A tryptophan sits among the helices of our target, a diversity-generating retroelement protein of the bAvd family from a Chitinophagaceae bacterium. The site it belongs to mixes nonpolar side chains with a tyrosine and several charged residues.

Here is the target: MRNFRNLEVWTESIELAKTVYQVTKHLPGEEKYGLVAQMRRVAISIPANIAEGSSRRTSVDFARFLEIALGSSFELETYLELVSSFDKSESNDFSLLMDQLHLIQKRVNALRESILKPK

And here is our starting minibinder, 68 residues long: DPALELLKEIYKDWKENGDEDDEEILLALIKSVFLFNGGTPEEAREFFNKIKGSDSPEEAIELFKSLQ

Co-folded model of the target and the binder:
């Protein structure tokens, strides 16, 4: 059964994935086949791993999936930095997405630390 | 509902282009929603197969809405 903190983090990660999908529609066609697919794949991996972890019986298993989600979030950050470096016309959208991503990283890590603490 | 909005967008792109990456991402989203709402991976795959084989996904979309 999910709780309020799990719901908030999962919902925010879904919103992030939606934003990534929308922003990547504006990327030049030649980047479409490699970078766009990778950005979208890692973006959906974040809520997927939160959901998988929340379905597990132990806090250790949940934390392992949250670590995978964090890894995907850092991978997405790398791709976003690359995209931002050669598509300056969308700089405001990339900045807002980066802020959203950093908030997600913070909240996923806080959740992971919370579930590992005794009591 | 951001999960429904994302589902519709990925589904549209997948139907228009048939991209294997879109199919993989769509399945991952569906699994995420089902698992988070107390469902099983098997139920998520059954839902995915239903919309994959459907010419009219409206019934499947209504089922998806009921999960949230």
């Amino acid at each position: 059964m999910r709780n309020f903190r799990n719901l908030e983090v999962w919902t925010e990660s879904i919103e992030l994935a939606k934003t990534v999908y929308q922003v990547t529609k504006h990327l030049p066609g030649e980047e479409k086949y490699g970078l766009v697919a990778q950005m979208r794949r890692v973006a959906i991996s974040i809520p997927a791993n939160i959901a998988e972890g929340s379905s597990r019986r132990t806090s250790v298993d949940f934390a392992r999936f949250l670590e995978i989600a964090l890894g995907s979030s850092f991978e997405l950050e790398t791709y976003l930095e690359l995209v931002s470096s050669f598509d300056k016309s969308e700089s405001n959208d990339f900045s807002l997405l980066m802020d959203q991503l950093h908030l997600i990283q913070k909240r996923v890590n806080a959740l992971r630390e919370s579930i590992l603490k005794p009591k | 509902d951001p999960a429904l909005e994302l589902l519709k967008e990925i589904y549209k792109d997948w139907k228009e282009n048939g991209d294997e990456d879109d199919e993989e991402i769509l399945l991952a989203l569906i699994k995420s929603v089902f698992l988070f709402n107390g469902g099983t991976p098997e139920e998520a795959r059954e839902f995915f197969n239903k919309i994959k084989g459907s010419d009219s996904p409206e019934e499947a979309i209504e089922l998806f809405k009921s999960l949230q």

Every structure and binding effect here is computed, and none is measured. The binder's first helix lies against target Ile14, Lys18 and Tyr21, while its second runs from target Arg41 past Ile44 to Trp10. Each mutant is compared with the best design so far, which we call the parent.

## Position 36

Changing binder phenylalanine 36 to glutamate leaves the predicted hold on the target looser. Phe36 rests against target Arg2, Asn6, Leu7, Trp10 and Ala51. Glutamate forms a salt bridge to Arg2 and a hydrogen bond to target Ser54, but gives up Asn6 and Leu7. The new polar bonds apparently cannot repay the lost nonpolar packing.

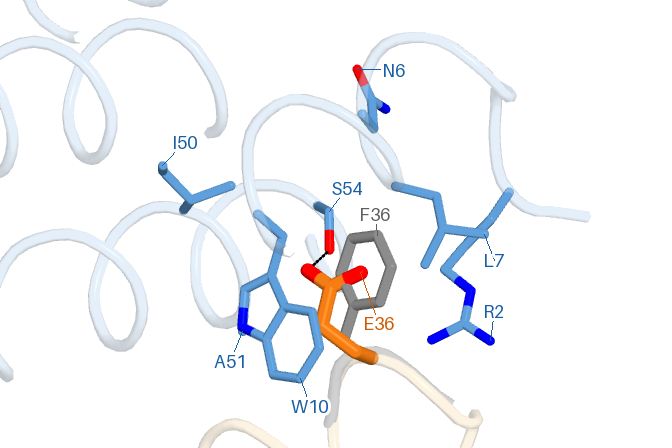
Phenylalanine 36 to glutamate, with the old side chain gray, the new one orange, and target residues including Arg2, Leu7 and Trp10 blue. The close-ups each come from a single predicted structure, whose polar contacts are dashed; some don't hold up in repeat predictions, and the text doesn't count them.

## Positions 3 and 35

Swapped into the parent, alanine 3 to serine and leucine 35 to glutamine impair modelled binding. Ser3 settles against target Trp10, which alanine only grazes. Gln35 keeps target Ala51 but trades packing against Glu52 for a hydrogen bond. Both substitutions add polarity, and either could be responsible.

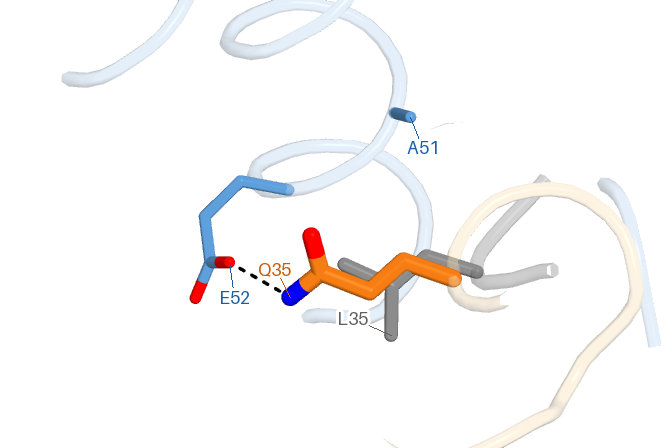
Leucine 35 to glutamine, beside target Ala51 and Glu52.

## Positions 6 and 29

With leucine 6 to isoleucine and leucine 29 to valine, predicted recognition is far poorer than in the parent. Ile6 still meets target Ala17 and Lys18 but loses Tyr21, while Val29 retains target Ile44. Both new side chains branch near the backbone, which suits helices less well, so packing and helix stability may both suffer.

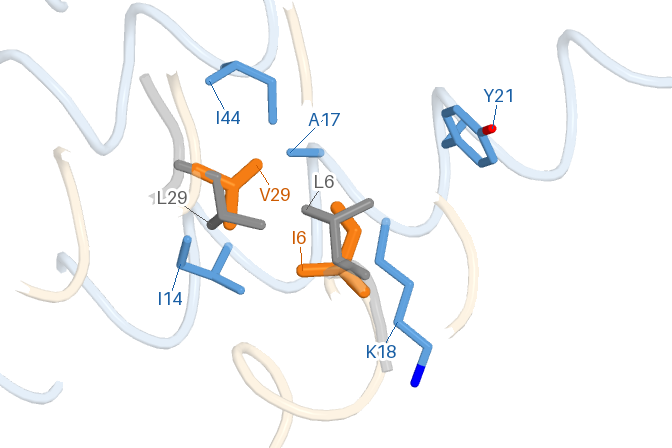
Leucine 6 to isoleucine and leucine 29 to valine, with target Ala17, Lys18, Tyr21 and Ile44.

## Positions 21 and 35

The calculation places aspartate 21 to glutamate, paired with leucine 35 to valine, below the parent. Residue 21 leaves its salt bridge with target Arg41 for Ala37, and binder Glu24 loses its bridge too. The shorter Val35 keeps target Ala51 but no longer reaches Glu52. We cannot separate these costs.

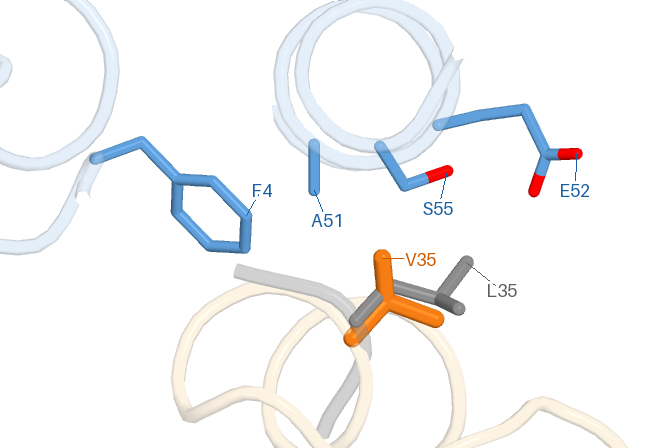
Leucine 35 to valine, near target Ala51, Glu52 and Ser55.

## Positions 21 and 24

After aspartate 21 to glutamate and glutamate 24 to glycine, the binder is expected to bind more loosely. Both salt bridges to target Arg41 disappear: Glu21 again lies against target Ala37, and Gly24 has no lasting partner. Glycine may also weaken the helix.

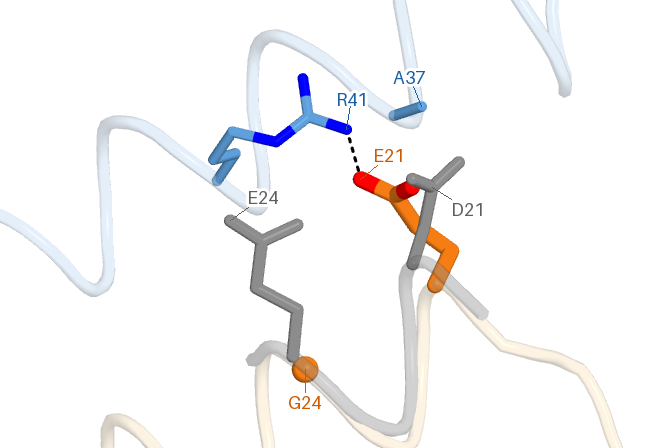
Aspartate 21 to glutamate and glutamate 24 to glycine, with target Ala37 and Arg41.

## Position 25

Isoleucine 25 to asparagine leaves the predicted grip tighter. Ile25 lies against target Arg40, Arg41 and Ile44. Asparagine keeps Ile44 and hydrogen-bonds to target Tyr21, replacing binder Asp22 in that role, while binder Asp13 gains a salt bridge to Arg40. Some packing is lost, but a small amide plausibly suits this partly polar patch. This mutant becomes the parent.

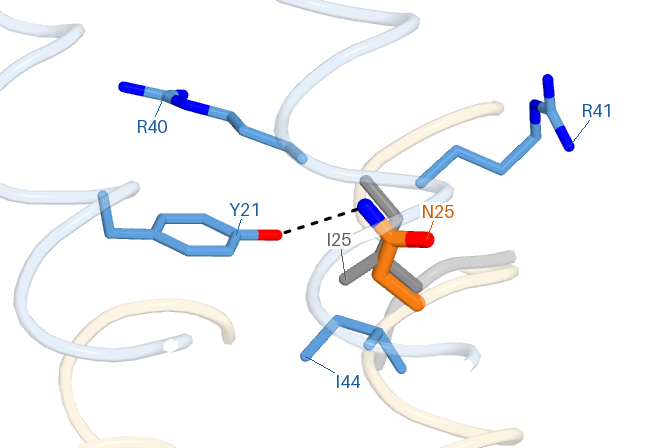
Isoleucine 25 to asparagine, among target Tyr21, Arg40, Arg41 and Ile44.

## Position 22

Introduced into this parent, aspartate 22 to leucine severely impairs computed binding. Either side chain merely brushes target Tyr21, so the contacts do not explain the drop.

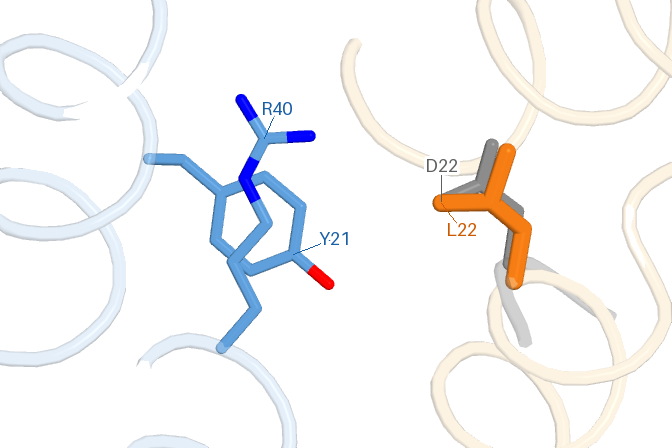
Aspartate 22 to leucine, near target Tyr21 and Arg40.

## Position 13

In the aspartate 13 to tyrosine mutant, predicted recognition about equals the parent's. A salt bridge to target Arg40 gives way to packing against that same arginine, apparently an even trade. The parent keeps Asp13.

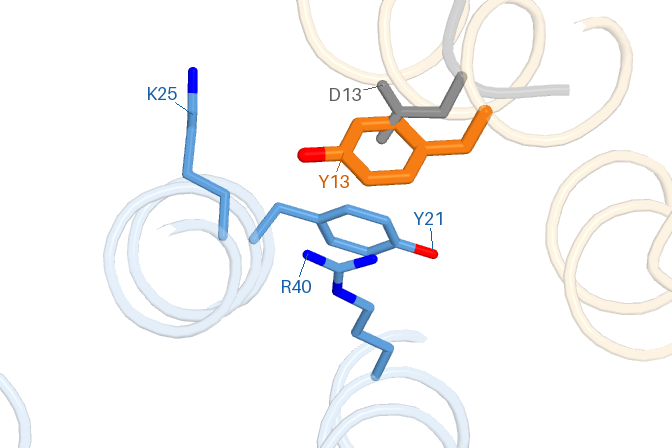
Aspartate 13 to tyrosine, with target Tyr21, Lys25 and Arg40.

## Position 32

Modelling puts serine 32 to glutamate far below the parent. Serine hydrogen-bonds to target Trp10 and the backbone of Pro47. Glutamate keeps the Trp10 bond and touches more of the target, but binder Leu6 loses target Tyr21, and binder Leu35 loses target Ala51. Burying a larger, charged group here probably costs more than the extra contact returns.

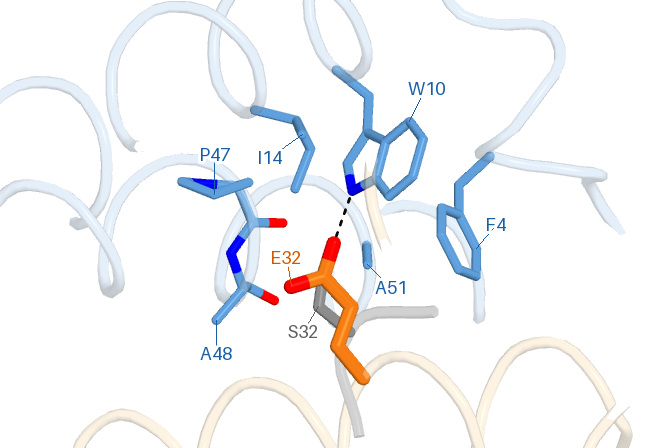
Serine 32 to glutamate, among target Trp10, Pro47, Ala48 and Ala51.

## Positions 3 and 25

After alanine 3 to phenylalanine and asparagine 25 to phenylalanine, we expect much looser binding. Phe3 reaches target Ile14, and Phe25 spreads over target Tyr21, Arg40, Arg41 and Ile44. However, the hydrogen bond from residue 25 and the binder's Asp13 salt bridge both vanish. That fits a polar preference at 25, though either ring could be at fault.

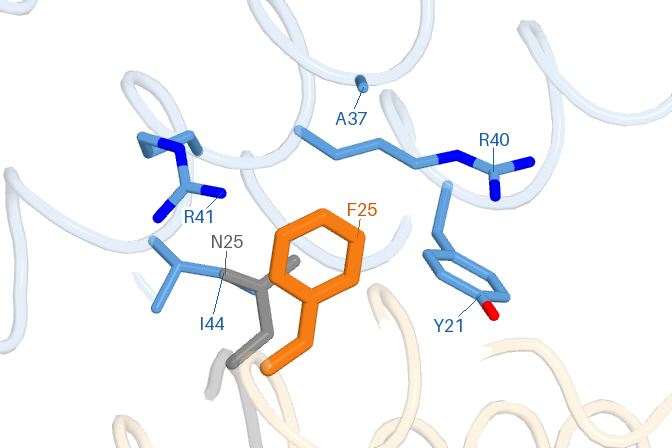
Asparagine 25 to phenylalanine, with target Tyr21, Arg40, Arg41 and Ile44.

## Position 3

Alanine 3 to glycine loosens the modelled hold. Alanine skims target Trp10 and Ile14, glycine only Ile14, and binder Pro2 loses target Glu15. A more flexible start to the helix may be the cause.

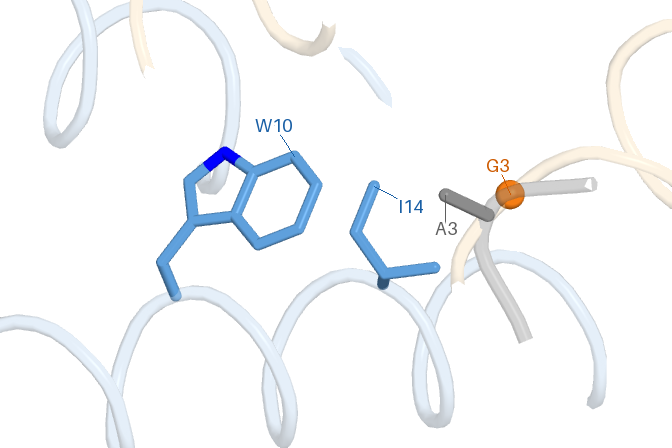
Alanine 3 to glycine, beside target Trp10 and Ile14.

## Position 36 again

Placed in the parent, phenylalanine 36 to methionine boosts predicted binding. Methionine keeps target Leu7, Trp10 and Ala51 and lets go of Asn6. No new contact explains the gain, but a flexible nonpolar chain may fit this surface better than a rigid ring. We carry Met36 forward alongside Asn25.

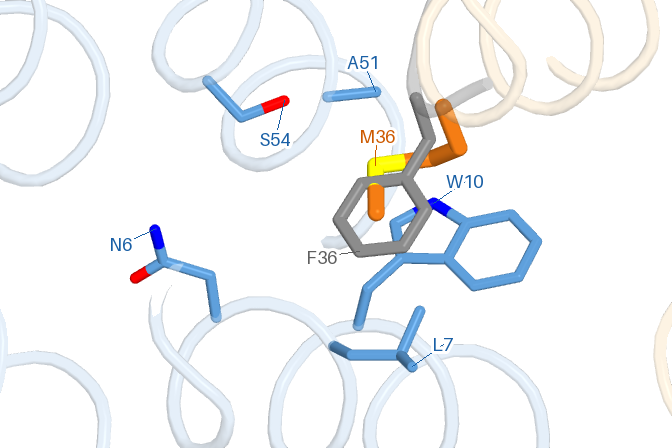
Phenylalanine 36 to methionine, with target Asn6, Leu7, Trp10 and Ala51.

## Position 9

With glutamate 9 to isoleucine, computed recognition roughly matches the parent's. Residue 9 still touches target Tyr21 but loses its salt bridge to Lys25, while binder Asp22 regains its hydrogen bond to Tyr21. The bridge seems replaceable, but Glu9 stays.

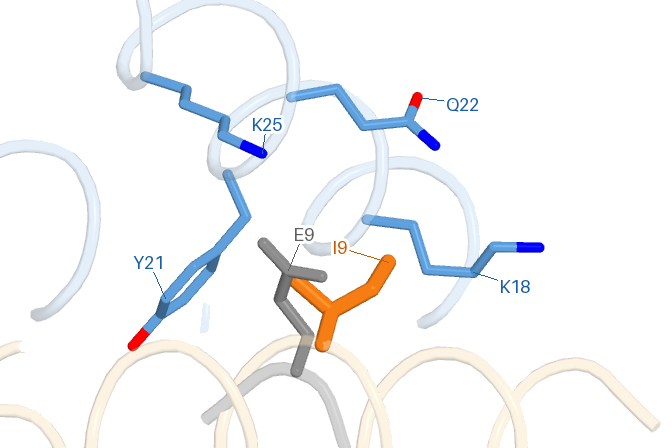
Glutamate 9 to isoleucine, near target Tyr21 and Lys25.

## Positions 10 and 28

The prediction for isoleucine 10 to arginine with alanine 28 to leucine falls below the parent. Arg10 keeps target Tyr21 but loses Ile44, which Leu28 now leans against. Binder Leu6 also loses target Ala17 and Tyr21. A charge may disturb this nonpolar cluster, although the bulkier Leu28 could contribute.

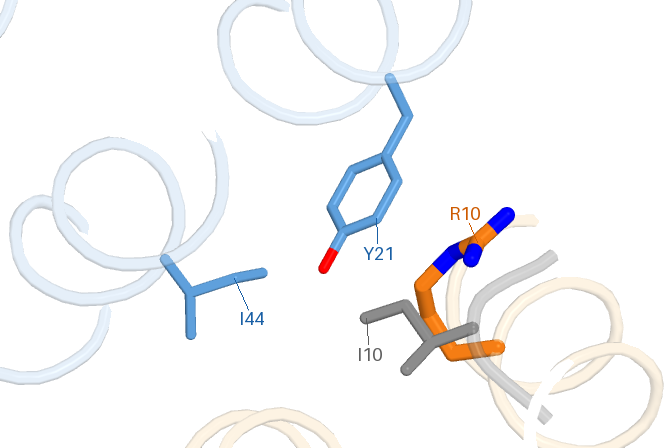
Isoleucine 10 to arginine, beside target Tyr21 and Ile44.

## Position 10

After isoleucine 10 to valine, the binder is expected to bind much as before. Valine retains target Tyr21 and falls short of Ile44, suggesting that this extra reach matters little. The parent keeps Ile10.

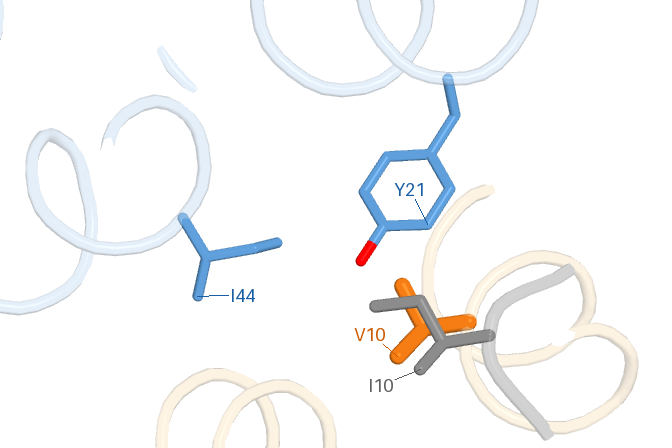
Isoleucine 10 to valine, beside target Tyr21 and Ile44.

## Positions 6 and 35

Leucine 6 to arginine with leucine 35 to histidine leaves the predicted hold far looser. In the parent, Leu6 covers target Ala17, Lys18 and Tyr21, and Leu35 covers target Ala51 and Glu52. The mutant cannot be placed reliably, so its contacts are unknown. An arginine beside Lys18 is one plausible problem.

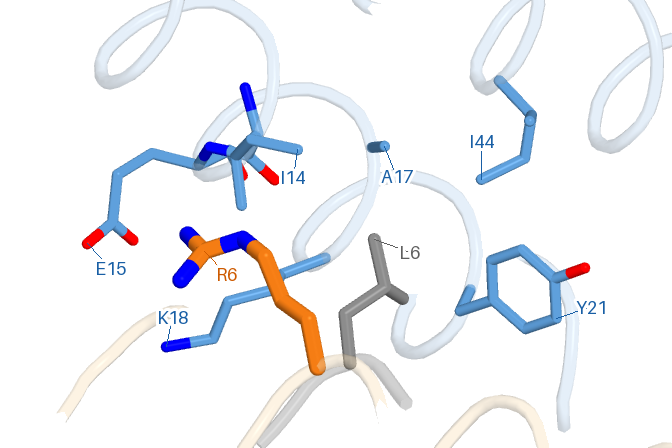
Leucine 6 to arginine, with the mutant laid onto the parent's pose near target Ala17, Lys18 and Tyr21.

## Positions 2 and 13

Swapped in together, proline 2 to valine and aspartate 13 to isoleucine strengthen modelled binding. Val2 keeps target Glu15 and adds Ile14. Ile13 exchanges the salt bridge with target Arg40 for packing against Tyr21. Broader nonpolar contact may explain the gain, though neither substitution can claim it alone. We keep both.

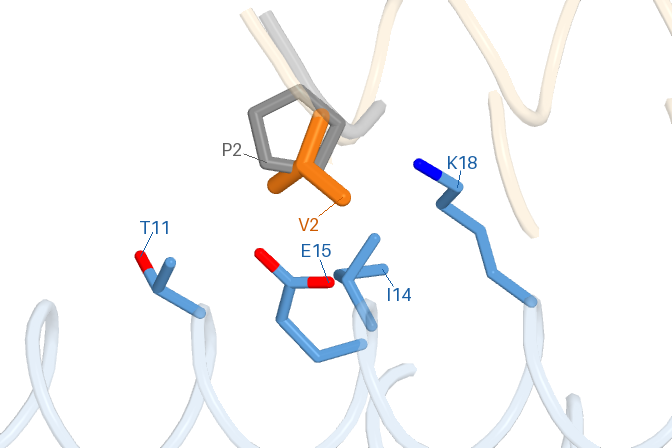
Proline 2 to valine, near target Ile14 and Glu15.

## The design and the target's preferences

The best design overall carries Val2, Ile13, Asn25 and Met36. It is predicted to bind far better than the start, with a confidently modelled interface.

Here is its sequence: DVALELLKEIYKIWKENGDEDDEENLLALIKSVFLMNGGTPEEAREFFNKIKGSDSPEEAIELFKSLQ

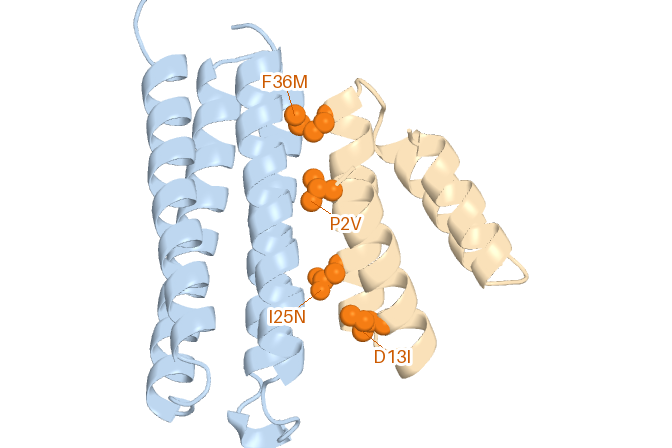
The whole final complex, with the target pale blue, the binder pale orange, and side chains that differ from the start as orange spheres.

So what does this target want? On the binder's first helix, the predictions favor nonpolar side chains at 2, 6, 10 and 13, facing the target from Ile14 to Tyr21. Leucine looks safest at 6, though its replacements come only in pairs, and valine can serve at 10. Binder Glu5 and Glu9 pair with target Lys18 and Lys25, but the latter bridge appears optional.

On the second helix, they favor asparagine at 25 to hydrogen-bond with target Tyr21, a small serine at 32 between target Trp10 and Pro47, and nonpolar residues at 33, 35 and 36 around target Trp10 and Ala51, with methionine preferred at 36.

They argue against glutamate at binder positions 32 and 36, glycine at 3 and leucine at 22. Above all, they favor matching size and polarity to each patch, because a side chain that touches more of this target can still be predicted to bind less well.